# Reading a nanobody interface on NGK_2254

The target is NGK_2254, a UPF0102 family protein from Neisseria gonorrhoeae. The site is a helical face together with neighbouring strands and loops.

Target sequence: MRLNHKQGTAGEDAALAFLQSQGCTLLARNWHCAYGEIDLIVKNGGMILFVEVKYRKNQRFGGAAYSISPSKLLKLQRSVEYYLQQNRLTNVPCRLDAVLIEGNRPPEWIKNITG

Starting nanobody: QVQLQESGGGLVQAGGSLRLSCTTSGLTDSTIRLSWFRQAPGEEREFVGAINTLFGTTDYADSVKGRFTISRDNAKNTFYLQMNSLKTEDTAVYYCAAADRLFPRDPEKYDYWGQGTQVTVSS

The two are predicted to dock like this:
Amino acid sequence: MRLNHKQGTAGEDAALAFLQSQGCTLLARNWHCAYGEIDLIVKNGGMILFVEVKYRKNQRFGGAAYSISPSKLLKLQRSVEYYLQQNRLTNVPCRLDAVLIEGNRPPEWIKNITG
Amino acid sequence: QVQLQESGGGLVQAGGSLRLSCTTSGLTDSTIRLSWFRQAPGEEREFVGAINTLFGTTDYADSVKGRFTISRDNAKNTFYLQMNSLKTEDTAVYYCAAADRLFPRDPEKYDYWGQGTQVTVSS
């Protein structure tokens, strides 16, 4: 049992279960490279989704809007391009998404977080 | 300041080849996508293809896949569009562009643009 990952692992489990209930299949989880990491990589039809799992506590301001810092986004995009290069994936439809986990509420799927 | 300049356009017969160049200056670490677009008279700009700067992954529109190739020479601050098996429908003004996002094909997601170079494919 990995106690140091209680909230993060539970959140990732919930996000993955939610995405699977929506028809996604898992390609990779906690994928790491020298440039960063990707929480979930799933396939949805012919599209590959690179998913950031965000655990949100009691946010009362702006509740629906997801934001990601410019530096975090750059690291994520670098890791995603590295994944595509390593797996020789060309011209495959891709998107960066987020899944917000807030307590026991249903997960919120935010599509296309790059805008 | 990011600047892009195209060159290499001209007149070429159908079935022929042409290589366009885009010379870049002032790119930043956040510039991660270099793309080619084209615009025929009376039409909107159309995505042709892209090369991403972090690891060189490429993306091509279906209409050019297998005929066009994008490459980059970092030492010369230049990226290229090699166009083979040209068709009359490839006639357009070709633009290079840059963005700070990995996947966009929409012109509206690109912040920096060249002035364009004419490619004319005759039958």

The target's helix offers polar Gln77, Arg78 and Glu81, while Val80 and Leu84 join strand residues Cys94 and Leu96 in a hydrophobic patch. Numbering runs sequentially along each chain, without an antibody scheme.

Every structure and outcome here reflects a model's prediction of the interface, not a laboratory measurement. Each variant is made from and compared with the reference, the best design so far.

## The CDR2 loop and its neighbours

What happens when D29F in CDR1 joins N52R, L54R and F55I in CDR2?

Result: The variant comes out far behind in the prediction, with no reliable placement. In the reference, binder Leu54 rests on target Arg78, and binder Phe55 lies against Tyr35, Arg78, Glu81, Tyr82 and Gln85. Losing that ring or bringing positive charge beside Arg78 could hurt, though neither is isolated.

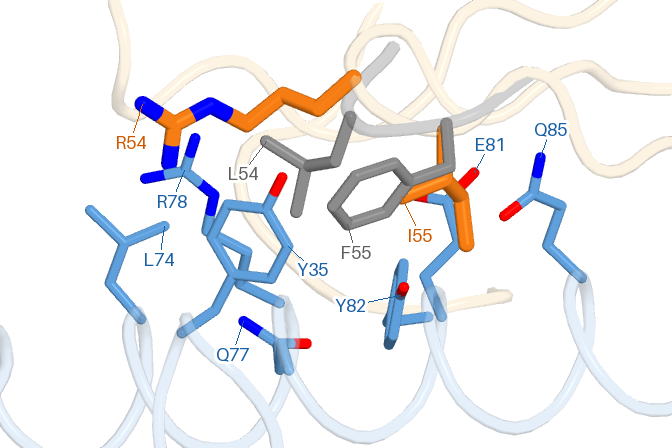
F55I and L54R overlaid on the reference pose, old side chains gray and new ones orange, with target residues including Tyr35, Arg78 and Tyr82 in blue. These views use one predicted model apiece and draw its polar contacts as dashes; a bond that most other predictions lack is treated as absent in the text.

How about T53N, L54Y and D59G in CDR2, with F103A in CDR3?

Result: This also falls far behind, and its pose is uncertain. Binder Phe103 covers target Val80, Leu84, Cys94 and Leu96, a patch alanine is probably too small to fill. Glycine also removes the side chain with which binder Asp59 hydrogen-bonds to target Asn91.

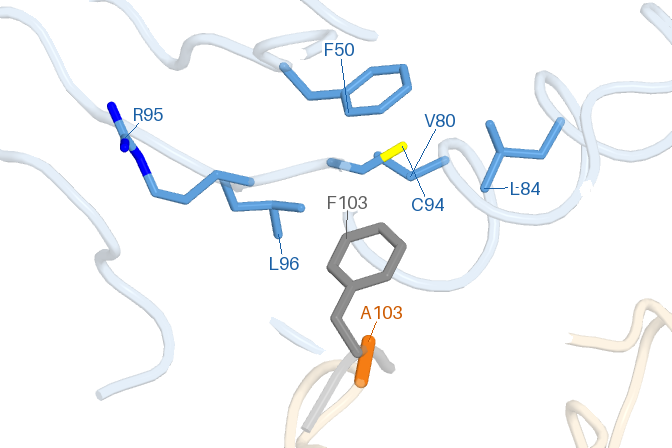
F103A overlaid on the reference pose, near target Phe50, Val80, Leu84, Cys94 and Leu96.

## CDR3 beside the helix

What do T53I in CDR2 and L102V in CDR3 do together?

Result: The prediction puts them far behind and settles on no pose. Binder Thr53 only grazes target Glu81, whereas binder Leu102 sits against Gln77, Val80 and Glu81. Shorter valine may lack the reach, although the substitution at 53 could contribute.

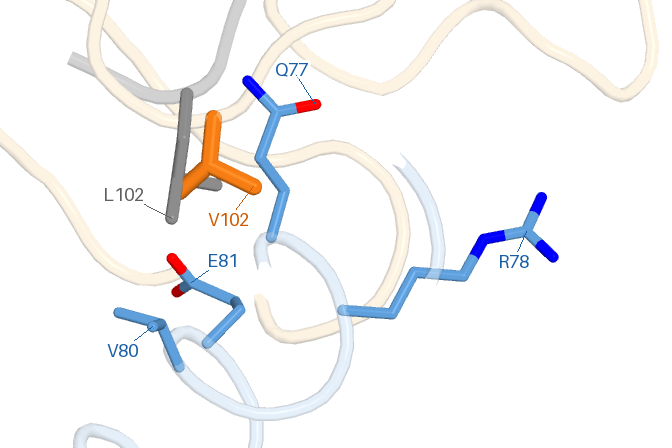
L102V beside target Gln77, Arg78, Val80 and Glu81.

Suppose both substitutions lie in CDR3: how do R101G and L102I fare?

Result: They land far behind, without a dependable structure. Binder Arg101 touches target Leu73 and Thr114 and hydrogen-bonds to the latter's backbone. Glycine removes that side chain and may loosen the loop, while isoleucine branches earlier than leucine and may fit the helix poorly.

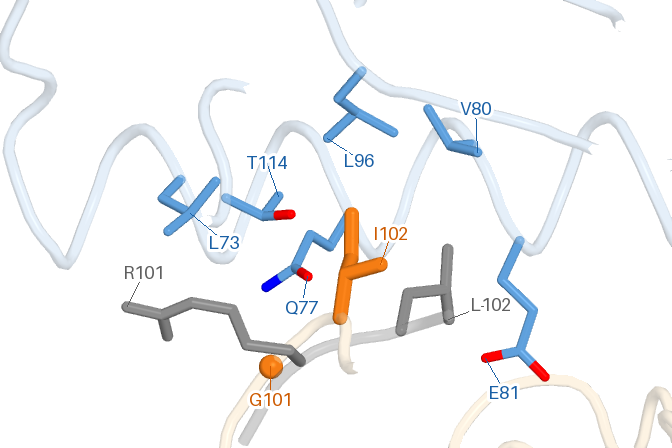
R101G and L102I overlaid on the reference pose, near target Leu73, Gln77, Val80 and Thr114.

What if R101S is paired with F55R in CDR2?

Result: The pair trails by a wide margin and cannot be placed reliably. Serine is much shorter than the arginine that reaches target Thr114. At binder position 55, a flexible cation replaces a flat ring, plausibly a poor match for the target's tyrosines and Arg78.

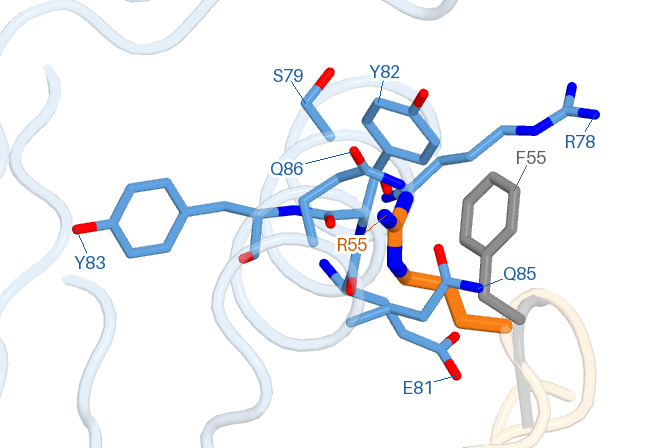
F55R overlaid on the reference pose, near target Arg78, Glu81, Tyr82 and Gln85.

Where does G56S in CDR2 lead, alongside D100E, F103W and R105W in CDR3?

Result: It leads far behind the reference, with the pose unresolved. Binder Asp100 and Arg105 are peripheral, but the Gly56 backbone hydrogen-bonds to target Glu81. Serine might distort that turn, and tryptophan might crowd the patch that binder Phe103 occupies.

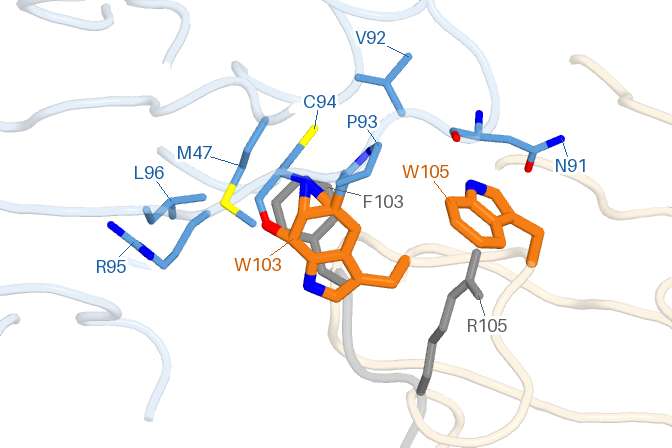
F103W and R105W with target Met47 and the stretch from Asn91 to Leu96.

What follows from L54I and T57E in CDR2, plus L102I and R105G in CDR3?

Result: The predicted setback is large, and no clear pose emerges. Binder Thr57 hydrogen-bonds to target Glu81 through both backbone and side chain, so glutamate there would probably face a like charge. The leucines lying on the helix also change shape.

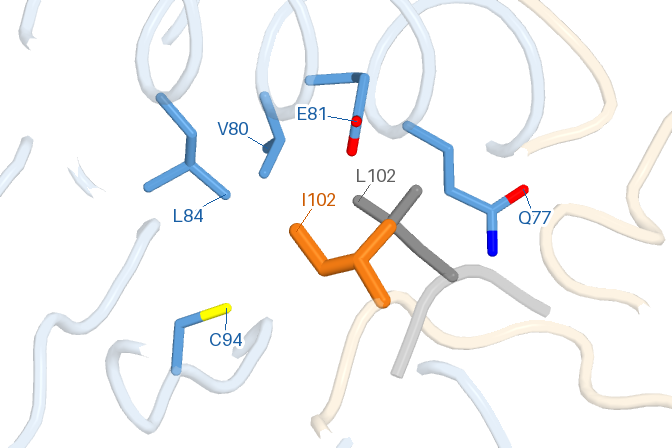
L102I among target Gln77, Val80, Glu81, Leu84 and Cys94.

And if L102I comes instead with L54Y, D59T and K109L?

Result: Again the variant is far behind, its placement in doubt. Leucine cannot reproduce the hydrogen bond from binder Lys109 to the backbone of target Gly115, and threonine at 59 may miss target Asn91. The recurring L102I is suspect, but has not appeared alone.

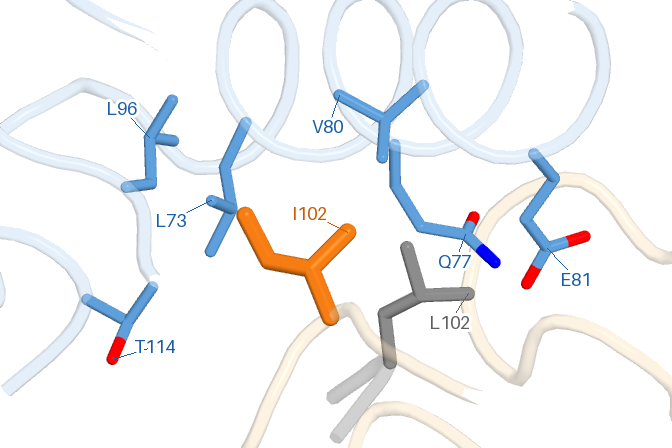
L102I with target Leu73, Gln77, Val80, Glu81, Leu96 and Thr114.

How does the interface respond to L54W and F55Q in CDR2, with D100Q and L102T in CDR3?

Result: The variant comes out about level in the prediction, in a different pose, and is not carried forward. These positions leave the helix. Binder Trp54 now lies on target Arg95, Lys111 and Asn112, and binder Gln55 hydrogen-bonds to the Lys111 backbone. Binder Gln100 meets target Pro93 and pairs backbones with Cys94, while binder Thr102 touches Arg95 and hydrogen-bonds to Thr114. The tie therefore says little about what the original pose tolerates.

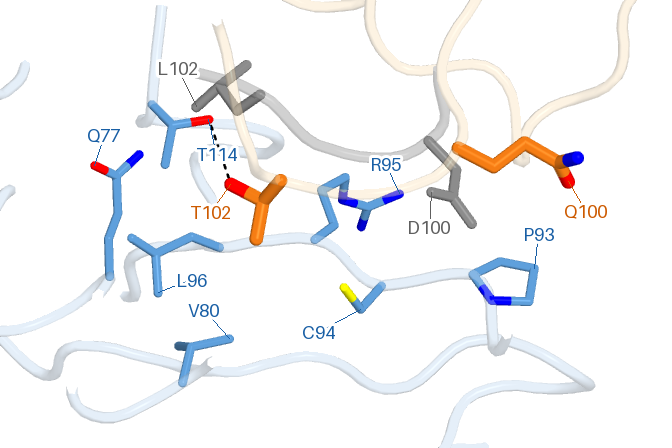
L102T and D100Q with the old binder overlaid on the new pose, near target Pro93, Cys94, Arg95 and Thr114.

## The helical face from Leu74 to Gln85

What comes of enlarging two CDR2 threonines through T53Y and T57R?

Result: The variant comes out behind in the prediction. Binder Tyr53 only skims target Glu81, as threonine does. Binder Arg57 keeps target Leu84 and Gln85 and hydrogen-bonds to the Leu89 backbone, but gives up the bonds to Glu81.

The backbones of binder Leu54 and Gly56 also release Glu81, and Phe55 leaves target Arg78. New contacts from binder Asp29, Ile32 and Leu54 to target Arg78, Leu74 and Tyr35, respectively, apparently do not compensate, which suggests that Glu81 anchors CDR2.

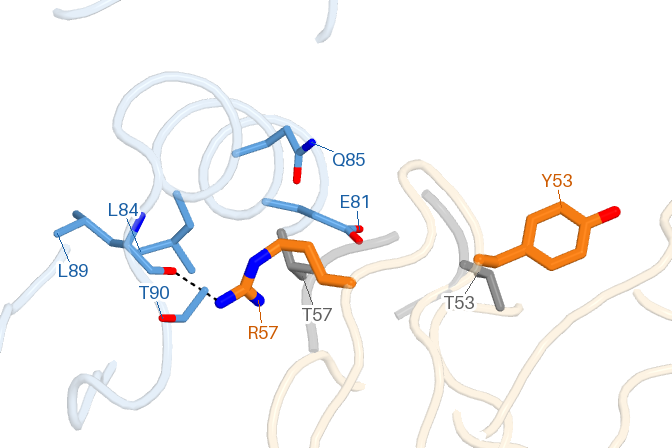
T57R and T53Y near target Glu81, Leu84, Gln85 and Leu89.

What if only CDR1 changes, through D29F and I32H?

Result: The design drops far behind, with no trustworthy pose. Binder Asp29 merely brushes target Leu74, and binder Ile32 leans on Gln77. Rings may crowd this edge, but such light contacts do not readily explain so large a loss.

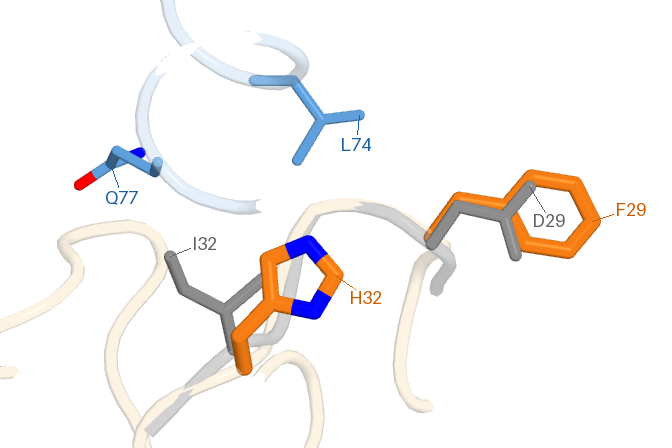
I32H and D29F overlaid on the reference pose, beside target Leu74 and Gln77.

How do D29S, F55D, D59Q and L102D, spread across all three loops, compare?

Result: They come out far behind, and the complex is poorly defined. Binder Phe55 and Leu102 both press against target Glu81 in the reference. Aspartates would strip away hydrophobic surface and flank that glutamate with negative charge, a likely source of trouble.

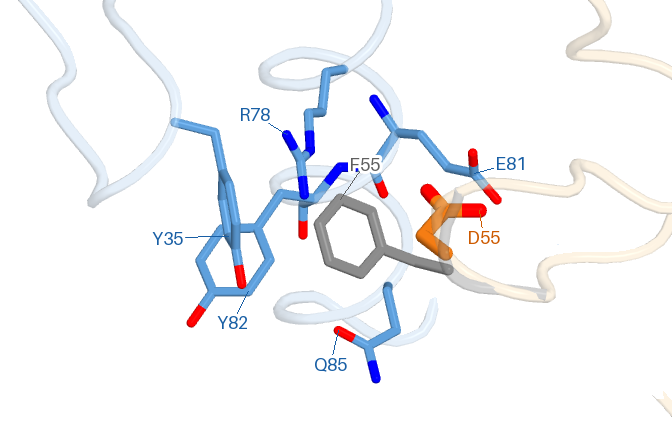
F55D overlaid on the reference pose, among target Tyr35, Arg78, Glu81, Tyr82 and Gln85.

What about T57N in CDR2 with R101H in CDR3?

Result: The reference stays far ahead, and the variant finds no firm position. Asparagine can hydrogen-bond, but perhaps not with the geometry threonine offers target Glu81. Histidine also changes the side chain facing target Thr114, so the cause remains open.

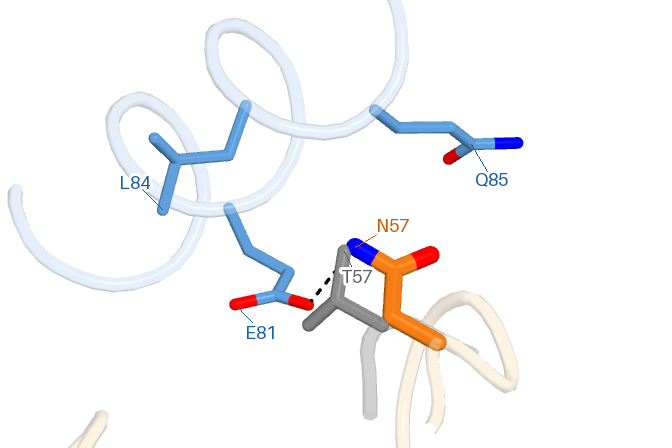
T57N beside target Glu81, Leu84 and Gln85.

Where do I32V in CDR1, L54F in CDR2, and D100N and R101L in CDR3 take the design?

Result: This variant comes out ahead in the prediction and becomes the reference, with all four substitutions kept. Where leucine rests on target Arg78, binder Phe54 spreads across Leu74, Gln77, Arg78 and Glu81, retaining the backbone bond to Glu81. Binder Asn100 gains a backbone hydrogen bond to target Gln77.

There are losses too: binder Val32 hardly reaches the helix, Leu101 keeps only its packing against target Thr114, and binder Thr57 leaves Leu84. The broader ring contact and new bond plausibly outweigh these, though no single substitution can take credit. Evidently, arginine at 101 is dispensable in this setting.

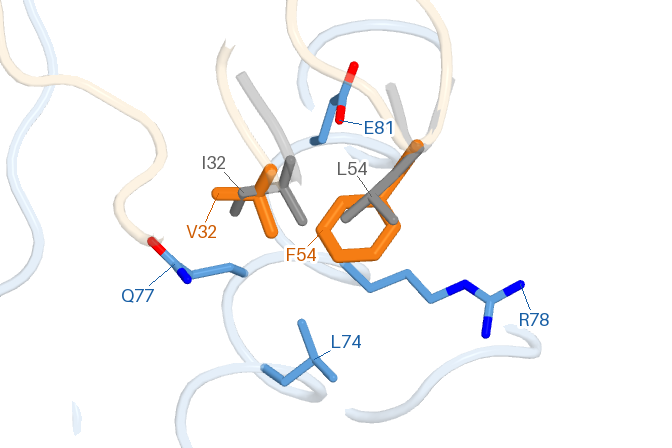
L54F and I32V against target Leu74, Gln77, Arg78 and Glu81.

From this reference, what do N52D in CDR2 and L102S in CDR3 bring?

Result: They fall far behind in the prediction, leaving no convincing pose. Binder Asn52 now contacts target Glu81, so aspartate may be repelled. Serine also lacks the hydrocarbon bulk that binder Leu102 lays against target Gln77 and Val80.

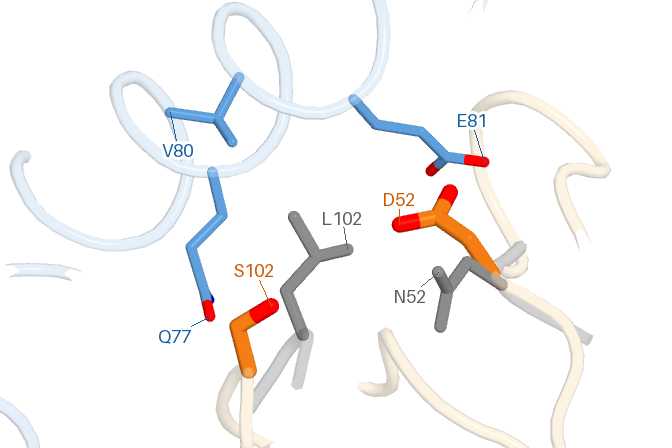
L102S and N52D overlaid on the reference pose, near target Gln77, Val80 and Glu81.

How does N52R in CDR2 fare with A99V in CDR3?

Result: The pair comes out ahead in the prediction, and both substitutions are kept. Binder Arg52 lies against target Glu81, as asparagine does, and their opposite charges may help, although no salt bridge is modelled. Neither alanine nor valine at 99 steadily touches the target, and binder Leu102 loses its Glu81 contact, so the contacts leave the gain unexplained. N52R also appears in the first variant, a reminder that a losing combination does not condemn each member.

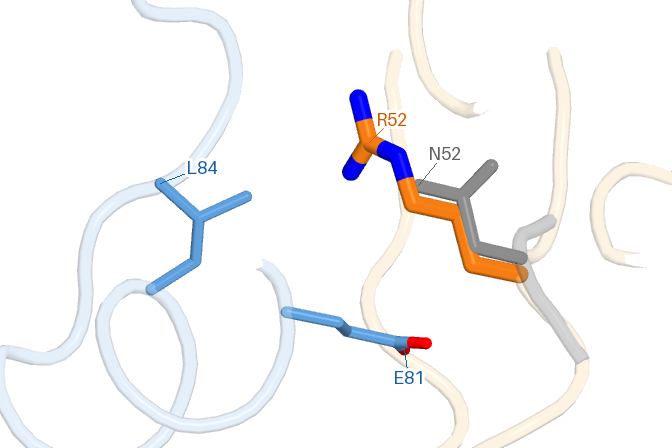
N52R beside target Glu81 and Leu84.

## The whole interface

The best design carries I32V, N52R, L54F, A99V, D100N and R101L. It comes out far ahead of the start in the prediction, with a confidently modelled interface.

Final nanobody: QVQLQESGGGLVQAGGSLRLSCTTSGLTDSTVRLSWFRQAPGEEREFVGAIRTFFGTTDYADSVKGRFTISRDNAKNTFYLQMNSLKTEDTAVYYCAAVNLLFPRDPEKYDYWGQGTQVTVSS

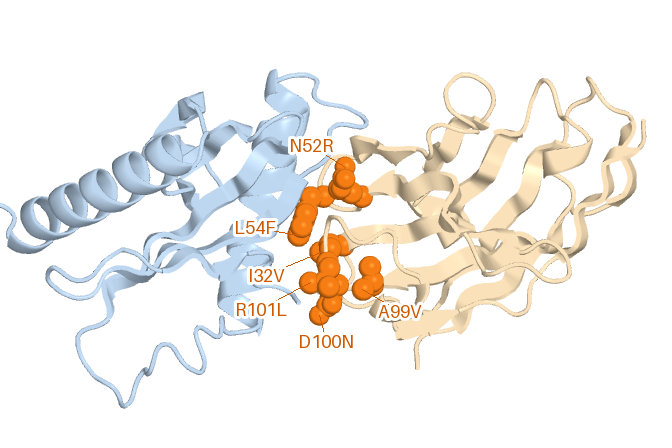
The final complex, target pale blue and binder pale orange, with side chains that differ from the start as orange spheres.

What does this target want? The predictions favor a CDR2 wrapped around target Glu81, with backbone hydrogen bonds from binder positions 54 to 57, glycine at 56 and threonine's hydroxyl at 57. Phenylalanines at 54 and 55 cover the helix, and arginine at 52 offers a complementary charge.

In CDR3, they favor leucine at 102 against target Gln77 and Val80, and phenylalanine at 103 on target Phe50, Val80, Leu84, Cys94 and Leu96. The backbones of binder Asn100 and Leu102 hold target Gln77. At the edges, binder Leu101 and Lys109 meet the target's C-terminus, and framework Tyr60 and Lys65 meet target Asn91.

For this pose, the predictions argue against acidic residues near target Glu81, replacing binder Thr57, losing the ring at 55, resizing it at 103, and short or beta-branched residues at 102. Because every variant combines substitutions, each of these preferences remains an inference.